# Substitutions in a minibinder against archaeal rubrerythrin

The target is rubrerythrin from Archaea.

Target sequence: MNIARYNLKDLLLAAVKSEVESREVYLQVAGKVNNAFLADRLRFIAEEELKHQDYLESVFRMQFQEDVPDLPETTPVPLPEVHVDRPFVQASSILTQAMEAEQAAADFYESLSDRFDDNEIRSTLIYISRMEITHYRLLEIERDHLQSTEDYEMEWEMMHAGP

Starting binder sequence: MKLTKREKTKKKAREIVSPLADEFVEEHPDLGENDLNPSELYYEFYEEIKKKLGKPLNSDIFWEVFKEEFKKLKERLQ

Backbone model:
């Protein structure tokens, strides 16, 4: 993503908004999956997204000496979205979208860190970028597990109704 | 009484993870409960089990083990 054309305040607000929305996505997916253990793991990731939101809000306050405003419904900064409201989407497909969003977020934070001269801000953004890569890896584990199970369940579903 | 395959798998996973949790606590004496990054621990424990078993552990079985070990780890921190 080329972020050179956006001002820093818009970039940080987009980052905060992205973290809020990511947390909401993980909580929504957790409510939709039939596997209670997977739901727990998704809520676990959602709690970490809240930590990212908290860090970004602290950076905003430090950088601009003002409270984070109400987040806008739209942002000029294009970050990937995960679409969980579509019917009949397999859980592994939703996790693949989430992985793409986490990778894009990691790339975004790495690029964003280059926009600052302040070492504390740069380090915080690099830390968050690393965390998004960790989330990518966790989702990859879960996606691979679900694909294996979904393949087995498709063979089984030739005999039964259900997921 | 004989352990099921699931119970044997969980026992083996705990034997692999418990020393890693001990090492983590020893290496981070100042770390508080709220400073934990559970996803990094989750990934590290998962990968070590995978290494020791020669194959990935079922994620649901691993989650049961991880929750137990993570709870113990949190209780040992400030």
């Amino acid at each position: 993503m080329n972020i050179a054309r956006y001002n820093l305040k818009d970039l940080l607000l987009a980052a905060v908004k992205s973290e809020v929305e990511s947390r909401e996505v993980y909580l929504q997916v957790a409510g939709k999956v039939n596997n209670a253990f997977l739901a727990d793991r998704l809520r676990f990731i959602a709690e970490e997204e809240l930590k990212h939101q908290d860090y970004l809000e602290s950076v905003f306050r430090m950088q601009f000496q003002e409270d984070v405003p109400d987040l806008p419904e739209t942002t000029p900064v294009p970050l990937p979205e995960v679409h969980v409201d579509r019917p009949f989407v397999q859980a592994s497909s939703i996790l693949t979208q989430a992985m793409e969003a986490e990778q894009a977020a990691a790339d975004f934070y790495e690029s964003l860190s280059d926009r600052f001269d302040d070492n504390e801000i740069r380090s915080t953004l690099i830390y968050i970028s690393r965390m998004e890569i960790t989330h990518y890896r966790l989702l990859e584990i879960e996606r691979d597990h679900l694909q294996s199970t979904e393949d087995y369940e498709m063979e089984w579903e030739m005999m039964h109704a259900g997921p | 009484m004989k352990l099921t395959k699931r119970e044997k798998t969980k026992k083996k996973a705990r034997e692999i993870v418990s020393p890693l949790a001990d090492e983590f606590v020893e290496e981070h004496p100042d770390l508080g409960e709220n400073d934990l990054n559970p996803s990094e621990l989750y990934y590290e424990f998962y990968e070590e089990i995978k290494k020791k078993l020669g194959k990935p552990l079922n994620s649901d079985i691993f989650w049961e083990v991880f929750k137990e070990e993570f709870k113990k780890l949190k209780e040992r921190l400030q």

All structures and outcomes here are computational predictions, and no binding was measured.

## The second helix and its flanking loops

The binder substitution Y46I is predicted to be severely damaging. Tyr46, in the binder's second helix, rests against target Ile141 in the starting design, whereas the variant cannot be placed reliably on the target. Isoleucine is hydrophobic but shorter and branched close to the backbone, so it may lack the reach and flat surface of the ring. The starting design remains the baseline.

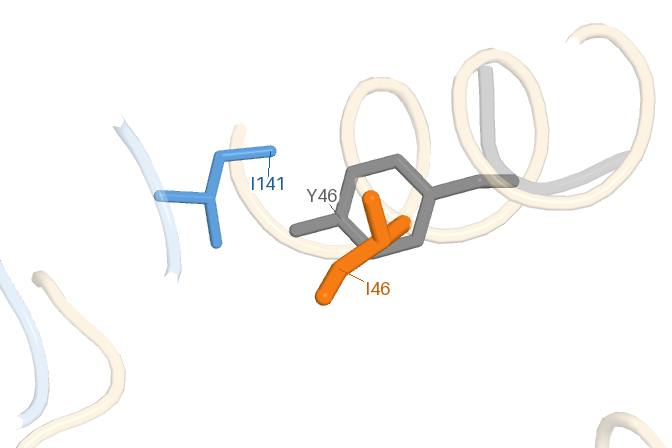
Y46I beside target Ile141, with the old side chain in gray, the new one in orange and target residues in blue. Throughout, dashed lines are the polar contacts of just the one model drawn; the description keeps to bonds found in a majority of the models.

With N37V, the modelled interface deteriorates. Binder Asn37 lies in the loop leading into the second helix and contacts target Met131. Valine instead meets target Phe44, and the binder shifts, bringing its Leu36 against Met131. Binder Pro38 and Phe66 both lose Phe44, and the Ser39 backbone loses its hydrogen bond to target Glu48. Asparagine often suits the start of a helix, and a branched nonpolar replacement may disturb that geometry. The substitution is dropped.

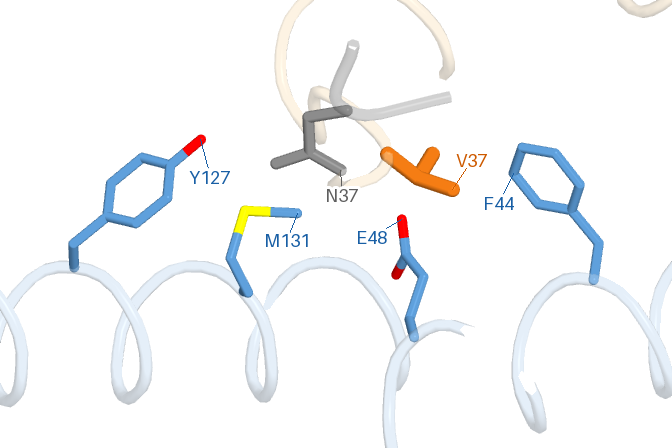
N37V with target Phe44, Glu48, Tyr127 and Met131.

N58P is predicted to destabilize the complex and is not kept. Binder Asn58, in the loop before the third helix, only grazes target His145, while proline lies against target Tyr152. The new contact does not explain the decline, though proline's restricted backbone and lack of a hydrogen bond donor may fit this loop poorly.

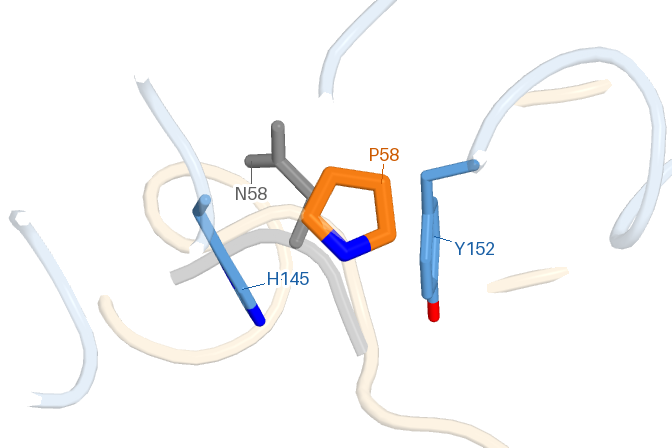
N58P with target His145 and Tyr152, the old binder superimposed on the new pose.

P38T causes the modelled interface to deteriorate sharply. Near the start of the binder's second helix, Pro38 sits against target Phe44 and Glu48, but with threonine the model finds no dependable binding arrangement. Proline probably both sets the opening turn of the helix and offers Phe44 a compact nonpolar surface. The baseline is unchanged.

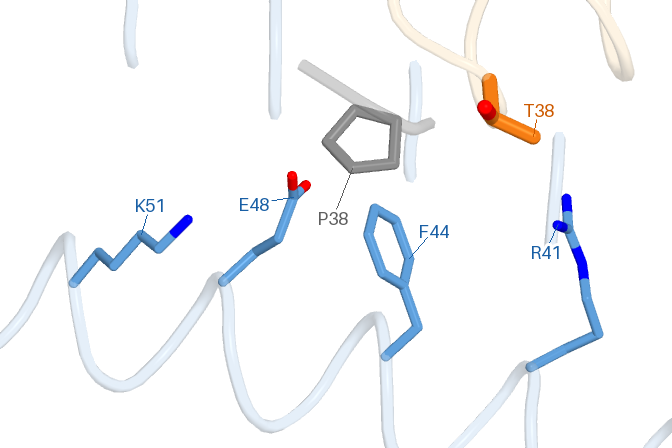
P38T with target Arg41, Phe44, Glu48 and Lys51.

Y43L is predicted to stabilize the complex. Tyr43, in the binder's second helix, spans target Arg137, Leu138 and Ile141, whereas leucine settles against Thr134 and Arg137. A smaller aliphatic side chain may fit more comfortably between the threonine and the hydrocarbon stem of the arginine, and leucine also favors helical structure. This variant becomes the baseline.

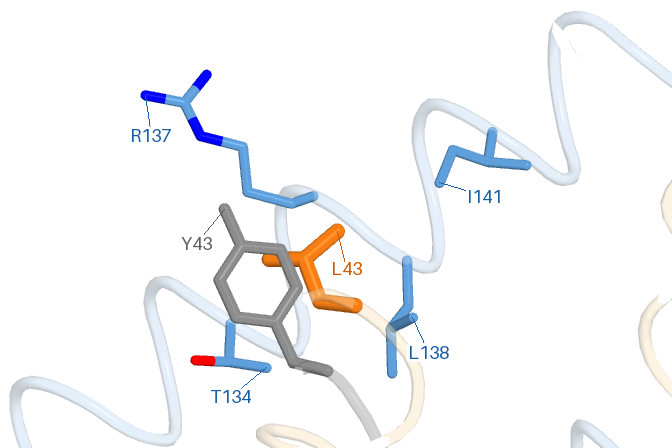
Y43L with target Thr134, Arg137, Leu138 and Ile141.

## The region facing target Trp156

On the Y43L baseline, L53W is predicted to be highly damaging. Leu53, toward the end of the binder's second helix, contacts target Trp156, but the tryptophan that replaces it finds no consistent partner. The binder moves, giving up hydrogen bonds from its Ser39 backbone to target Glu48, its Asn58 to His145 and its Ser59 backbone to Arg41. New contacts of binder Trp63 with His145 and Lys67 with target Phe37 do not compensate. The large indole may not fit the space leucine occupies, and it is not retained.

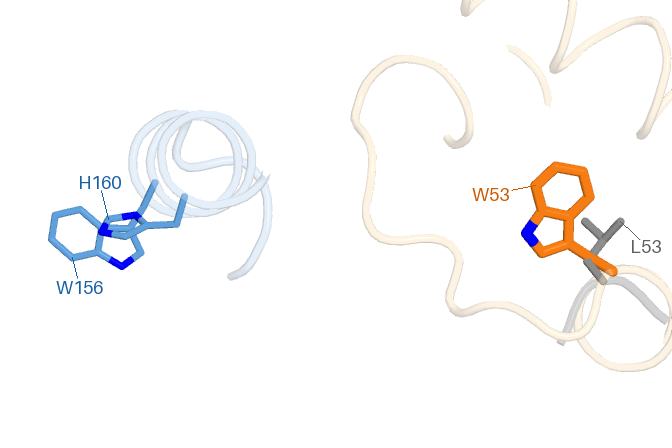
L53W with target Trp156 and His160.

The modelled interface also deteriorates markedly with K55A. Binder Lys55, in the loop after the second helix, lies against target Trp156, while alanine makes no lasting contact with the target. The pose again shifts and sheds the same hydrogen bonds as in L53W. Binder Asn37 now bonds to target Glu48, Asp60 bonds to His145 and Trp63 meets Ile141, without rescuing the variant. Lysine's long chain and positive charge both suit an aromatic face, and alanine offers neither. Lys55 stays.

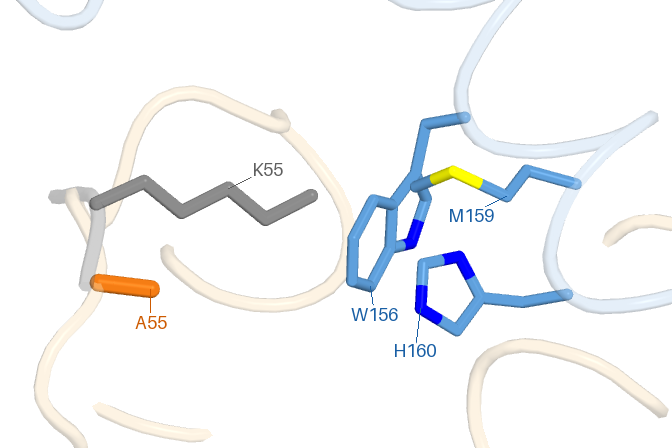
K55A with target Trp156, Met159 and His160.

L53I is predicted to destabilize the complex strongly, so the baseline keeps Leu53. Isoleucine fails to maintain leucine's contact with target Trp156, and the binder is displaced, once more losing the hydrogen bonds to target Glu48, His145 and Arg41. Because the two residues are isomers, excess size cannot account for both results at this position. Leucine's particular shape appears to matter, perhaps by holding this end of the binder in register.

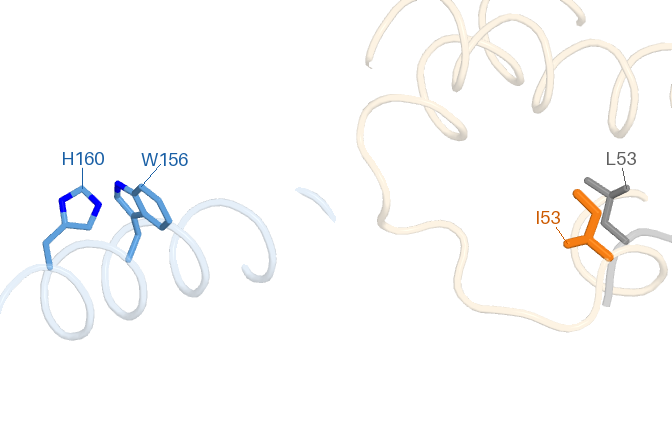
L53I with target Trp156 and His160.

## The starts of the second and third helices

S59T is predicted to be tolerated, with essentially no net effect. Ser59, at the start of the binder's third helix, touches target His145 and bonds through its backbone to target Arg41. Threonine preserves these interactions, adds contact with target Glu142 and forms further hydrogen bonds to Arg41, Glu142 and His145. Such bonds may merely replace those the polar groups would otherwise make with water. The baseline is not updated.

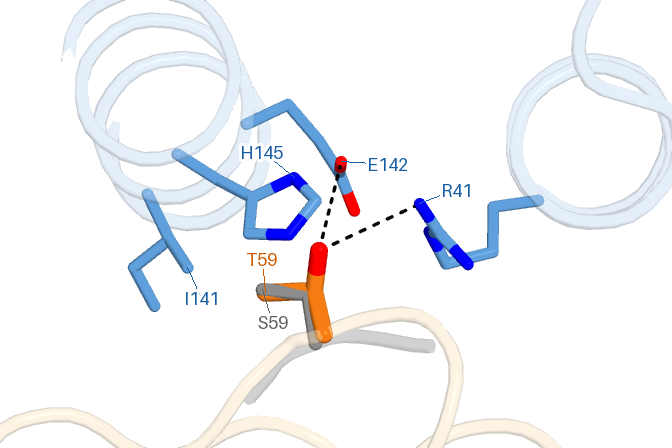
S59T with target Arg41, Ile141, Glu142 and His145.

E40H leaves the modelled interface about as favorable as before. In the baseline, Glu40 of the binder's second helix lies against target Met131. Histidine only brushes target Thr134, while binder Pro38 gains contact with target Glu48. Neither the negative charge nor the Met131 contact seems important at this position, and the substitution is not carried forward.

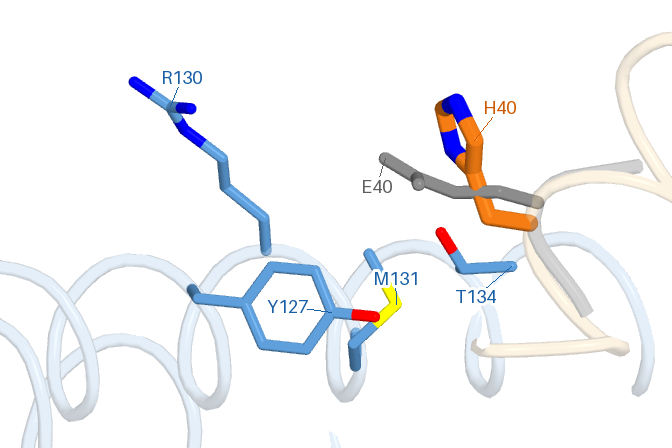
E40H with target Tyr127, Arg130, Met131 and Thr134.

With S59I, the modelled interface improves. Binder Ile59 gives up serine's backbone hydrogen bond to target Arg41 and instead nestles against both Arg41 and His145. Binder Trp63 gains a hydrogen bond to target Asp40, although Tyr42 loses contact with Arg41, Phe66 leaves target Phe44 and Asn58 no longer bonds to His145. Taken with the neutral threonine result, this suggests that the site rewards nonpolar bulk more than extra hydrogen bonds. Charged and polar residues can present useful packing surfaces, here the arginine stem and histidine ring. The baseline becomes Y43L/S59I.

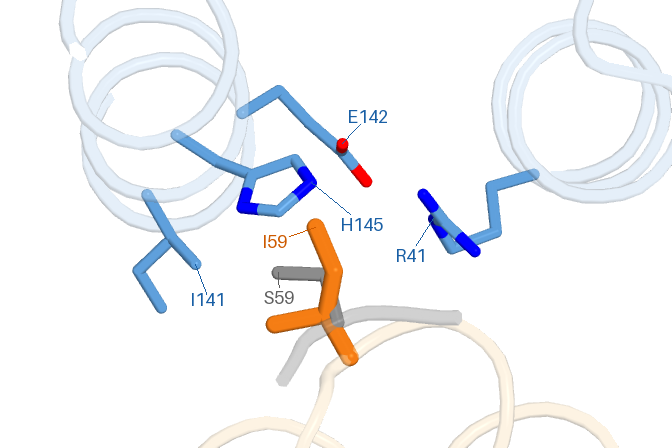
S59I with target Arg41, Ile141, Glu142 and His145.

S39Y is predicted to be advantageous. Ser39, early in the binder's second helix, hydrogen bonds to target Glu48 through both its backbone and side chain. Tyrosine lies against target Phe44, Glu48 and Met131 and forms hydrogen bonds to the backbone of Phe44 and Glu48. Binder Tyr42 and Phe66 also gain contact with Phe44, while Glu40 leaves Met131. The ring probably fills space that serine leaves open while still providing a polar group. The substitution joins the baseline, giving S39Y/Y43L/S59I.

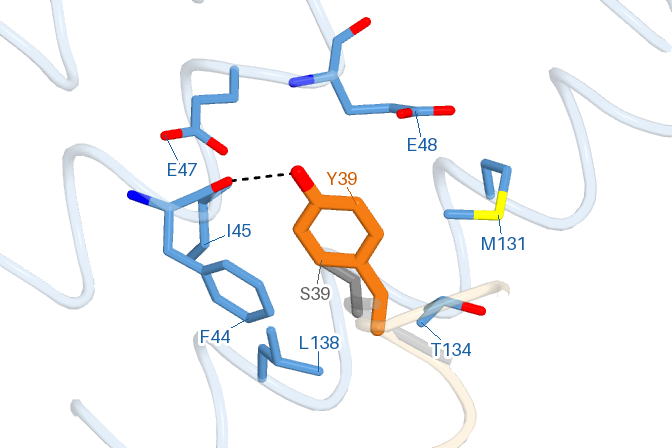
S39Y with target Phe44, Ile45, Glu47, Glu48, Met131, Thr134 and Leu138.

## The cluster around target Phe44

Introduced into this baseline, P38T is again predicted to be very damaging. This time threonine keeps proline's contact with target Phe44, and the losses fall on its neighbors. Binder Tyr39 picks up target Leu138 but loses its hydrogen bonds to the Phe44 and Glu48 backbone, and binder Tyr42 separates from Phe44. The results in both backgrounds suggest that proline helps position the start of the helix, beyond making a contact of its own. Pro38 is kept.

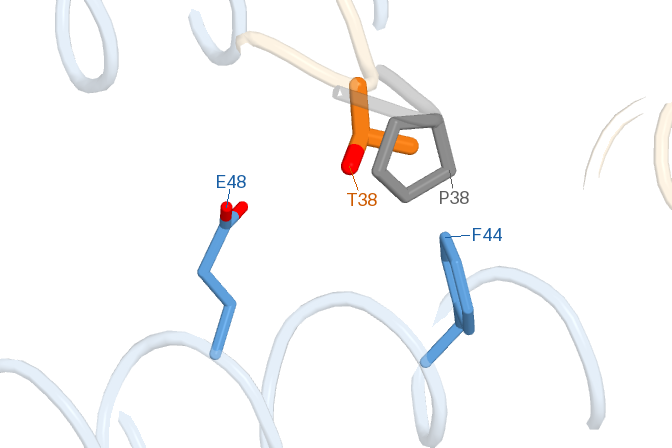
P38T with target Phe44 and Glu48.

W63K is predicted to destabilize the complex severely. Trp63, in the binder's third helix, covers target Phe37, Asp40, Arg41 and Phe44, and with lysine the binder has no well-defined placement. Although lysine could in principle pair with Asp40, its narrow, flexible chain is unlikely to replace a broad ring against the phenylalanines, and its charge may be repelled by Arg41. The baseline stands.

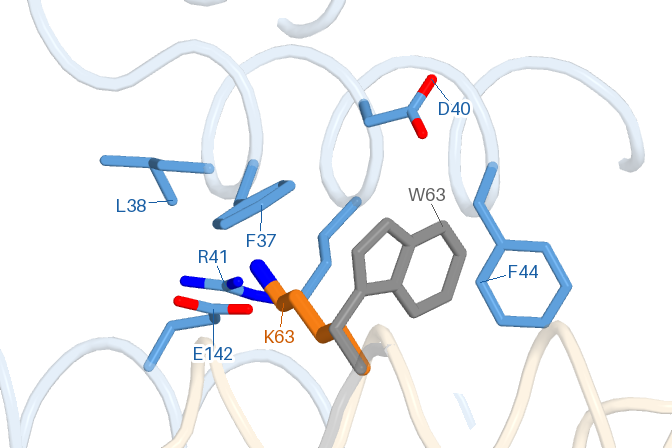
W63K with target Phe37, Leu38, Asp40, Arg41, Phe44 and Glu142, the variant superimposed on the earlier design's pose.

Y42L brings a large deterioration of the modelled interface. Tyr42, in the binder's second helix, bridges target Phe44 and Leu138, whereas leucine reaches only Leu138. Binder Tyr39 gains contact with target Thr134 but loses its hydrogen bond to the Glu48 backbone. The aromatic ring seems necessary to span this part of the site, even though the same exchange is favorable one position along. The substitution is dropped.

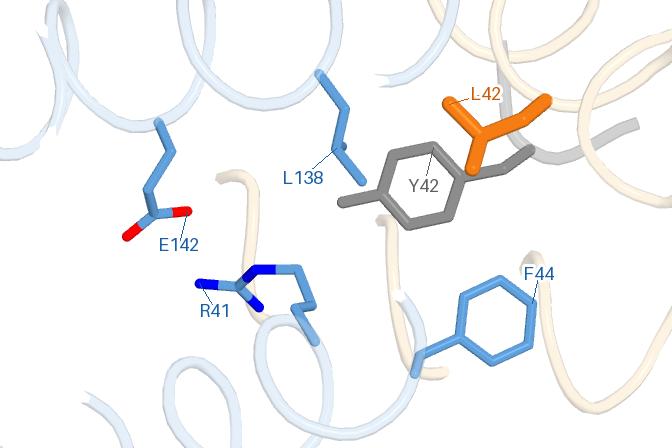
Y42L with target Arg41, Phe44, Leu138 and Glu142.

## The interface as a whole

The best design is S39Y/Y43L/S59I. Its interface is modelled with confidence and is predicted to be much more favorable than that of the starting design.

Final binder sequence: MKLTKREKTKKKAREIVSPLADEFVEEHPDLGENDLNPYELYLEFYEEIKKKLGKPLNIDIFWEVFKEEFKKLKERLQ

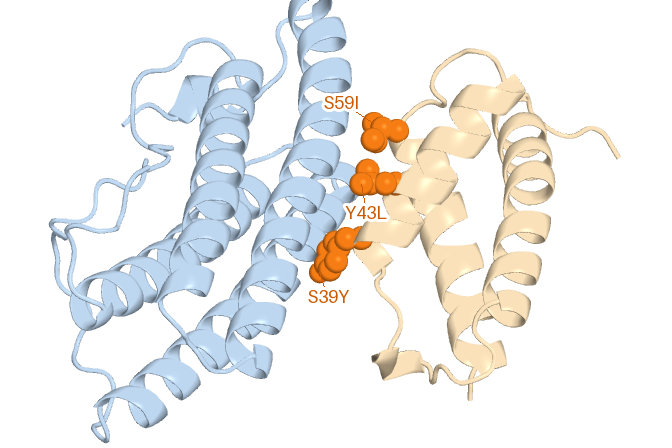
The final complex, with the target in pale blue, the binder in pale orange and side chains that differ from the start as orange spheres.

The predictions favor a binder that surrounds target Phe44 with ring-shaped side chains: Pro38, Tyr39, Tyr42, Trp63 and Phe66. Tyr39 contributes both bulk and hydrogen bonds to the target backbone, while Trp63 extends across target Phe37, Asp40 and Arg41. Along the target helix running through Thr134 to His145, the preferred binder residues are leucine at 43, tyrosine at 46 and nonpolar isoleucine at 59. Salt bridges from binder Asp60 to target Arg41 and from Lys67 to Asp40 border this core, although neither binder residue was varied.

The predictions also favor keeping binder Asn37 and Asn58 in the loops, along with Leu53 and Lys55, whose replacement displaced the binder. Position 40 tolerates histidine as well as glutamate. They argue against replacing Pro38 with threonine, trading the aromatic rings at 42, 46 or 63 for smaller side chains, or counting on added hydrogen bonds at 59, where hydrophobic packing appears more valuable.